A binder for this site on the DUF4258 domain-containing protein of Candidatus Methanoperedens nitroreducens has two kinds of chemistry to satisfy. It must cover leucine, isoleucine and valine side chains spread over strands and a helix, while also accommodating a polar loop of serine, glycine and glutamate. All structures and binding effects described here are computed, and none has been measured.

The target sequence is: MDFDCSQHAEMKLKERKISKSEAEDIIKNPESVFLDIETGNLVAVGERKSRPGHRLIIVYSSGERIKLITVIDTSRMEIIKMREKRGRWVRIK

The starting binder, a 113-residue nanobody, is: QVQLQESGGGLVQPGGSLRLSCAASGTGADLNAVGWYRQAPGKERELVASITGPSYIKYAESVEGRFTISRDNVKNTLYLQMNSLKPEDTAMYYCRDILSFSWGQGTQVTVSS

In silico complex, binder last:
Amino acid sequence: MDFDCSQHAEMKLKERKISKSEAEDIIKNPESVFLDIETGNLVAVGERKSRPGHRLIIVYSSGERIKLITVIDTSRMEIIKMREKRGRWVRIK
Amino acid sequence: QVQLQESGGGLVQPGGSLRLSCAASGTGADLNAVGWYRQAPGKERELVASITGPSYIKYAESVEGRFTISRDNVKNTLYLQMNSLKPEDTAMYYCRDILSFSWGQGTQVTVSS
């Protein structure tokens, strides 16, 4: 797997105690995927198995290599619903 | 598993045109995030063009204005129309289903007098 990680994403992973393999698993087998039309980045959403009731929102780009840009750990789905309703995130899976 | 097969490569003179095709099949082959990539000898594989979602299209700066990506969701086929070809476009061209991380086997494009 060709998987890069920005310094910001490394910081967020460490801060939330999320392993790179946990993020990779969600990117490979997501519950849903969105396109962020403002940035062109992809957004994978999946359950955080180590923290029941929580989901990870993983922002990544897929140019030549997949690059993890940031991660959000949340128990609230409102941010996803709001961005989809406003048309910023377009569901593609 | 998504399977991808490229075709349409070949030898062409500078200034010429080629149209590449990529037929997608298998479970999950819906072409919602797809692209063309290329790899010249001794270089890293690079994005050439991609389509994500209904209409988000991106081109590498080196091909913008000369190449056109399109897809046919009925035939489940991705296309790359390549016009005004230059020797530096010489590469193996691959199609990719981004969400399944699947690659085709590649089709060679050679631009030479």

Numbering runs sequentially along each chain rather than by an antibody scheme, and residues belong to the binder unless labelled as the target's. At the start, CDR2 and CDR3 cover the nonpolar surface, while N32 in CDR1 and framework residues Y37 and L47 supply hydrogen bonds. Each variant is made from the incumbent, the best design so far, and compared with it.

The first variant changes N to H at position 32, T to N at 52, G to P at 53 and I to W at 98. N32 hydrogen-bonds to the backbone of target I92, T52 rests against target L35, G53 grazes target I92, and I98 grazes target L42 and S62. Predicted affinity is far lower. No reliable bound arrangement emerges, so no single edit can be blamed.

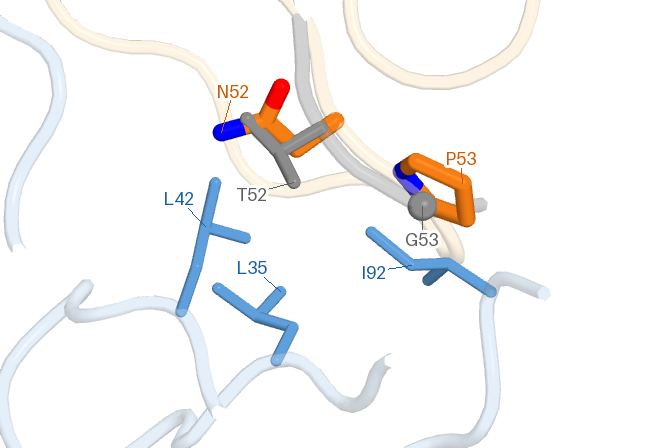
T to N at 52 and G to P at 53 are overlaid on the incumbent's pose near target L35 and I92, with old side chains gray, new ones orange and target residues blue. Throughout, dashed lines are the polar contacts of just the one model drawn; the text goes by what most predictions agree on, which may be fewer bonds.

The next variant changes I to N at position 98, where isoleucine lightly brushes target L42 and S62. Predicted affinity is essentially unchanged, and the incumbent stays. Asparagine brushes the same pair. Elsewhere, Y37 gains contact with target G63 and L99 with target V33, while F101 loses target K28. Position 98 probably contributes little nonpolar burial.

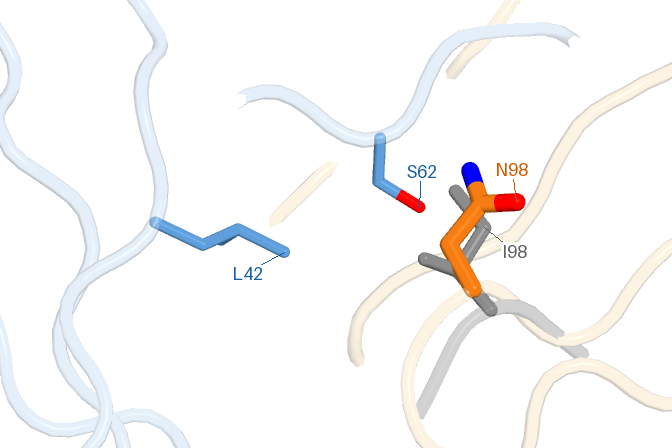
I to N at 98 is shown beside target L42 and S62.

Another variant combines Y to G at position 56, R to E at 96, L to Y at 99 and F to Y at 101. Y56 lies against target L35 and G40, R96 skims target S62, G63 and I66, L99 covers target I92, and F101 meets target I27, K28 and I66. This is expected to be a much weaker binder. Its placement is uncertain, but removing one ring while adding hydroxyls near nonpolar surfaces may be costly.

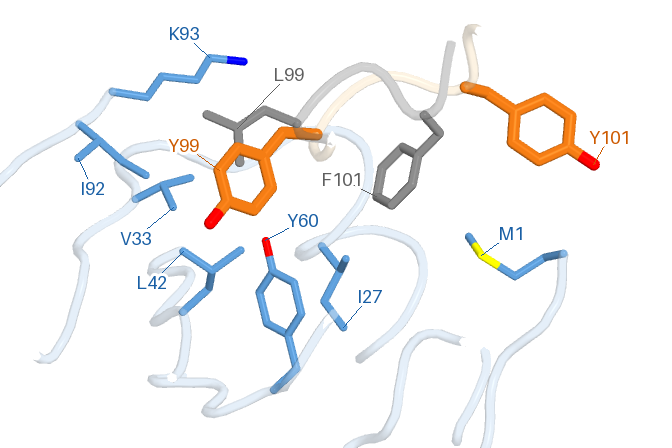
F to Y at 101 and L to Y at 99 are overlaid near target I27, V33 and I92.

Next come T to N at position 52, G to V at 53, R to Y at 96 and L to W at 99. T52 contacts target L35 and L99 target I92, whereas G53 and R96 make only glancing contacts. The variant comes out far behind in the prediction, with no dependable pose. Crowding by valine or tryptophan is one possible cause.

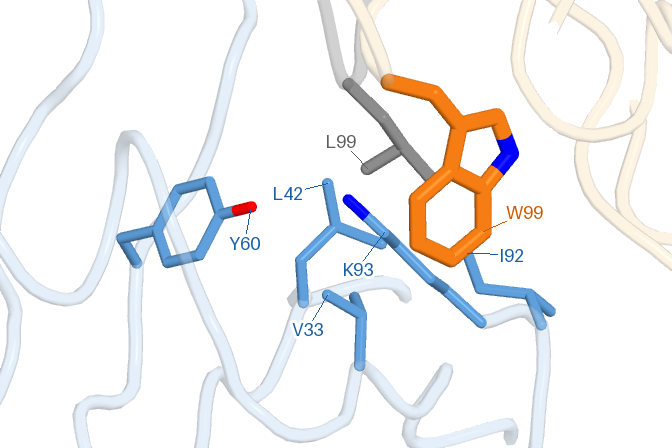
L to W at 99 is overlaid near target V33, L42 and I92.

A further variant takes T to K at position 52, G to N at 53, R to T at 96 and F to H at 101. The main contacts involved are T52 with target L35 and F101 with target I27, K28 and I66. The predicted effect is strongly negative. The complex is not confidently modelled, though lysine and histidine plausibly suit these greasy neighbours poorly.

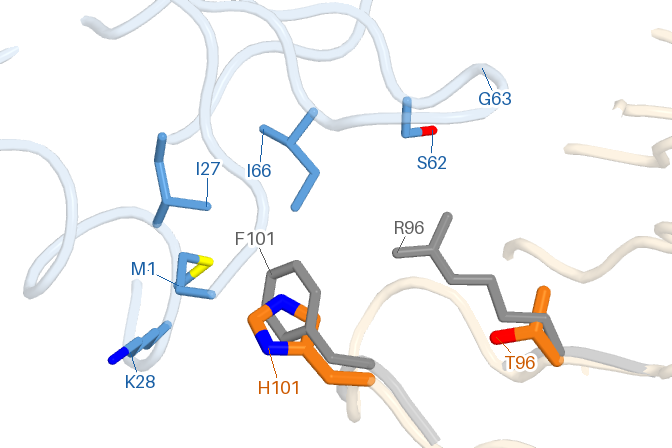
F to H at 101 and R to T at 96 are overlaid near target I27, S62 and I66.

Changing P to D at position 54 replaces a proline that sits against target V90. This is predicted to diminish binding sharply, and no trustworthy pose remains. A carboxylate may be unwelcome beside the valine, where it could lose water without gaining a partner.

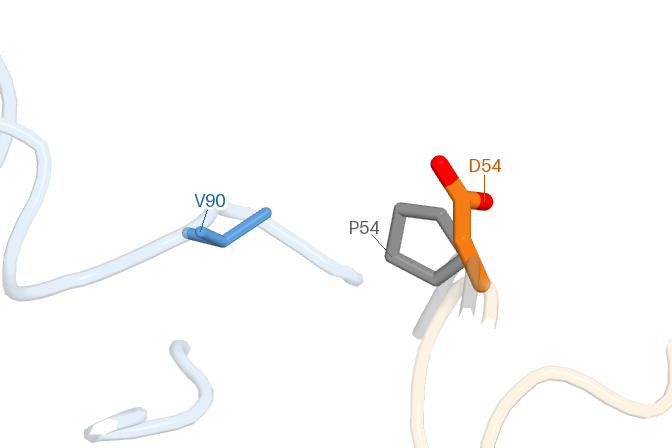
P to D at 54 is shown with target V90.

The edit R to V at position 96 replaces an arginine that only skims target S62, G63 and I66. Predicted affinity is much lower, and the binder has no settled placement. Such light contacts do not explain so large an effect.

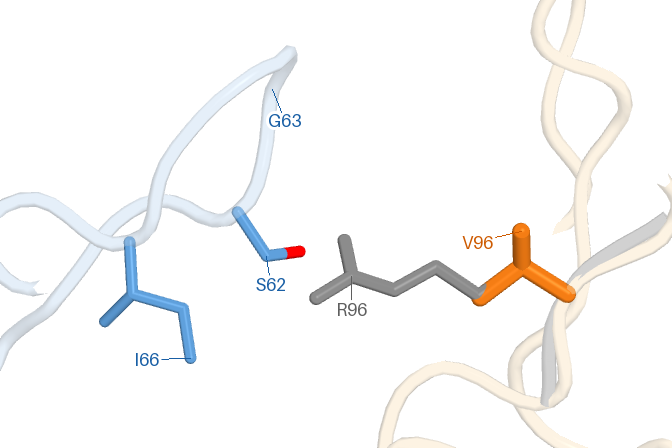
R to V at 96 is overlaid near target S62, G63 and I66.

The following variant has N to Q at position 32, A to L at 33, G to P at 53 and I to L at 98. N32 bonds to the backbone of target I92, a residue that A33 and G53 graze, while I98 brushes target L42 and S62. It is expected to be a far weaker binder. Without a credible pose, crowding around target I92 or loop distortion by proline remains conjecture.

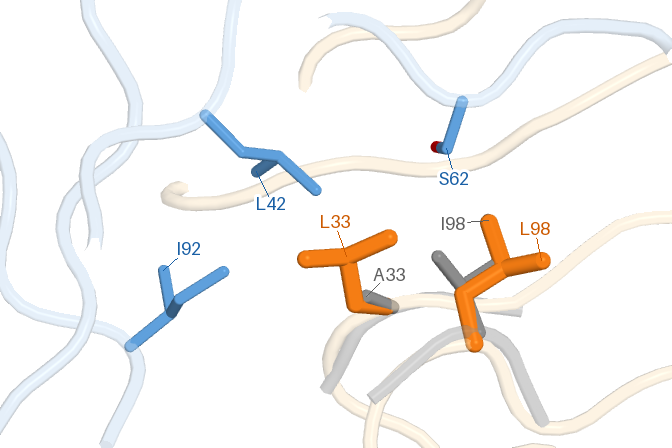
I to L at 98 and A to L at 33 are overlaid near target L42, S62 and I92.

Another set is N to R at position 32, A to L at 33, Y to F at 56 and F to I at 101. N32 and A33 face target I92, Y56 meets target L35 and G40, and F101 covers the patch around target I27. The predicted effect is large and negative. No clear pose results, although losing the N32 hydrogen bond or the F101 ring could contribute.

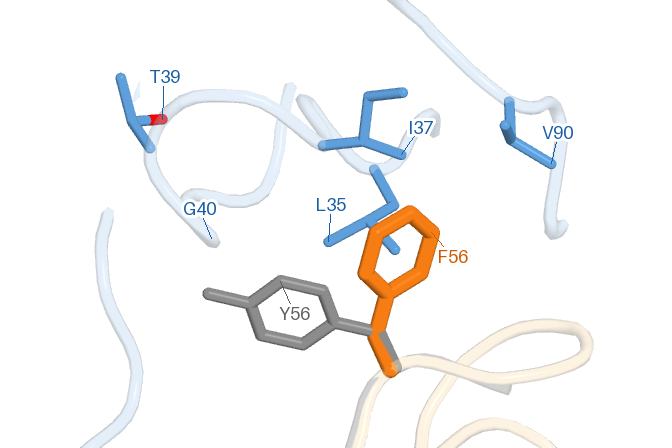
Y to F at 56 is overlaid near target L35, G40 and V90.

The next variant brings A to I at position 33, G to V at 53, R to L at 96 and F to M at 101. Of the old residues, only F101 makes substantial contact, with target I27, K28 and I66. The variant falls far behind in the prediction and cannot be placed reliably. Adding nonpolar side chains is apparently not enough, even at a largely nonpolar site.

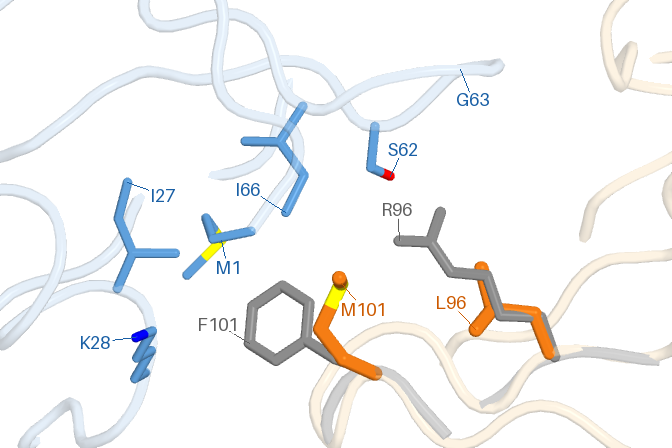
F to M at 101 and R to L at 96 are overlaid near target I27, G63 and I66.

Then come A to V at position 33, T to A at 52, G to E at 53 and Y to F at 56. A33 and G53 skim target I92, while T52 and Y56 share target L35. Together the edits are predicted to diminish binding greatly. The pose is unresolved, but less cover for target L35 and a charge near target I92 are plausible liabilities.

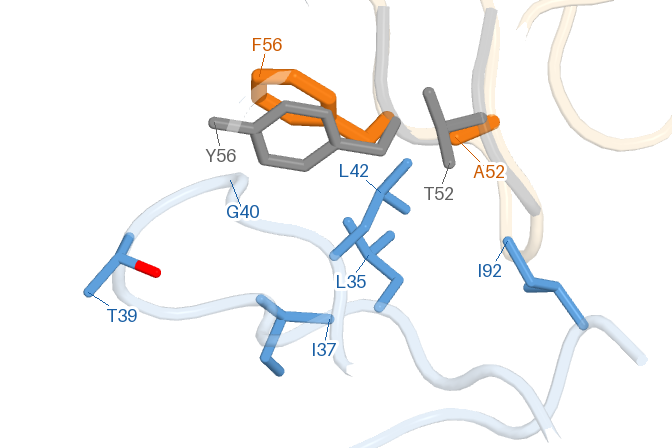
Y to F at 56 and T to A at 52 are overlaid near target L35, G40 and I92.

Another variant joins T to I at position 52, G to A at 53, R to E at 96 and S to R at 100. T52 rests on target L35, G53 grazes target I92, R96 skims target S62, G63 and I66, and S100 has no lasting contact. Predicted affinity is higher, and all four edits pass into the new incumbent.

I52 now spans target L35 and I92, as suits a larger, wholly nonpolar side chain. A53 grazes target I92, E96 just reaches target G63, and R100 has no steady partner. Framework R45 gains a salt bridge to target E64, Y37 meets target G63, and Y56 trades target G40 for V90. The N32 hydrogen bond and the packing of P54 against target V90 are lost. The added burial and salt bridge may outweigh these losses, but this variant isolates no edit.

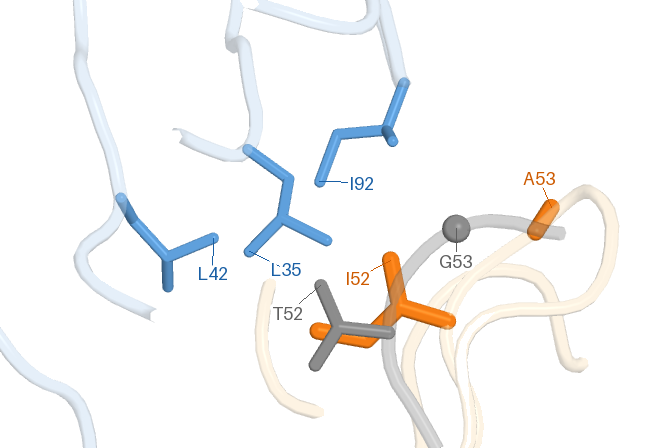
T to I at 52 and G to A at 53 are shown with target L35, L42 and I92.

From this incumbent, a variant changes N to F at position 32, I to M at 52, A to V at 53 and I to T at 98. I52 covers target L35 and I92, N32 and A53 graze target I92, and I98 brushes target L42 and S62. Predicted affinity is far lower. F32 has no steady contact, M52 keeps only target L35, V53 skims target V90, R91 and I92, and T98 brushes the same pair as before. Y56 also loses target V90. Thinner coverage of the strands is a likely contributor.

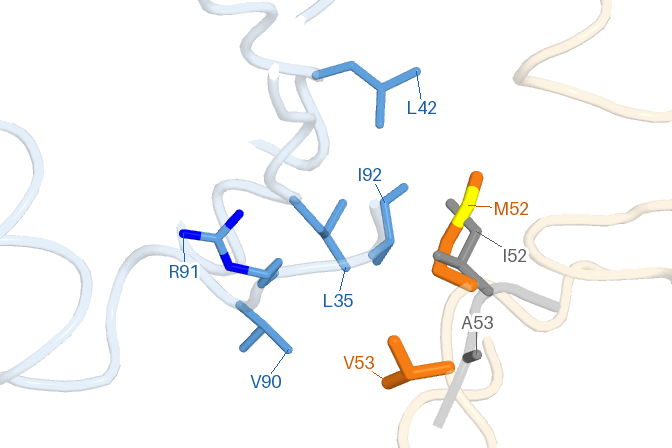
I to M at 52 and A to V at 53 are shown with target L35, V90 and I92.

The edit F to P at position 101 replaces a ring that now lies against target M1, I27 and I66. The result is expected to be a much weaker binder, with no convincing pose. Proline probably cannot fill that patch and may also bend CDR3.

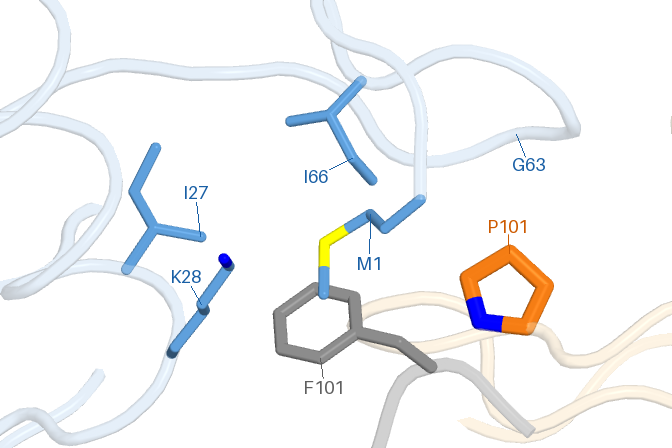
F to P at 101 is overlaid near target M1, I27 and I66.

Changing E to R at position 96 restores the starting residue where glutamate grazes target G63. The variant comes out behind in the prediction, so E96 stays. Arginine hydrogen-bonds to the backbones of target S62 and G63, yet the R45 salt bridge disappears and binder E44 ends up near the like-charged target E64. Y37 also loses target G63, and Y56 loses target V90. Glutamate thus seems to help indirectly, through how the binder sits. New hydrogen bonds at one position need not improve the whole interface.

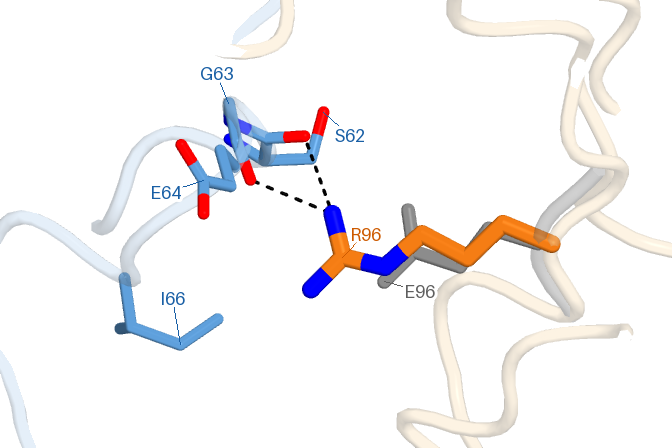
E to R at 96 is shown with target S62, G63 and E64.

The edit P to R at position 54 replaces a proline that by now only brushes target V90. It is predicted to boost binding and is carried forward. R54 makes no steady target contact, but N32 regains its hydrogen bond to the backbone of target I92. The benefit may come from loop shape or longer-range electrostatics. Aspartate here was predicted to do far worse, albeit in the starting design, so simply removing proline is unlikely to explain it.

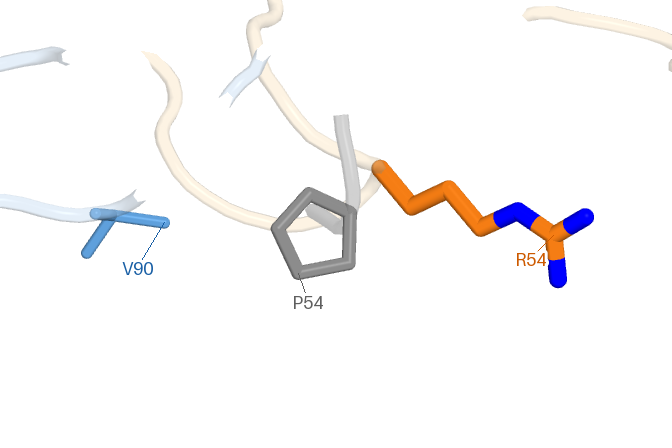
P to R at 54 is shown with target V90.

The best design overall carries T to I at position 52, G to A at 53, P to R at 54, R to E at 96 and S to R at 100. Its predicted affinity is far higher than that of the starting design, and its interface is modelled with moderate confidence.

Its sequence is: QVQLQESGGGLVQPGGSLRLSCAASGTGADLNAVGWYRQAPGKERELVASIIARSYIKYAESVEGRFTISRDNVKNTLYLQMNSLKPEDTAMYYCEDILRFSWGQGTQVTVSS

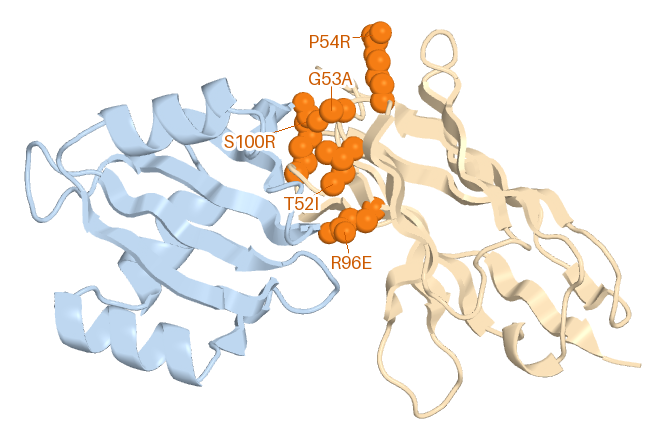
The whole final complex shows the target in pale blue and the binder in pale orange, with side chains that differ from the start as orange spheres.

For this target, the predictions favor well-fitted nonpolar cover. That means isoleucine at 52 across target L35 and I92, tyrosine at 56 over target L35, I37 and V90, leucine at 99 on target V33 and I92, and phenylalanine at 101 against target M1, I27 and I66. Of these positions only 101 is edited alone, so the other preferences are less certain.

On the polar side, they favor N32 bonded to the backbone of target I92 and a framework that engages the target loop, with Y37 bonded to target S62, R45 paired with target E64, and W103 against target G63 and E64. Glutamate at 96 and arginine at 54 are favored despite little direct contact, and position 98 tolerates asparagine in the starting design. The predictions argue against aspartate at 54, valine or a return to arginine at 96, and proline at 101. They also suggest keeping positions 33 and 53 small, though that evidence comes only from combined edits.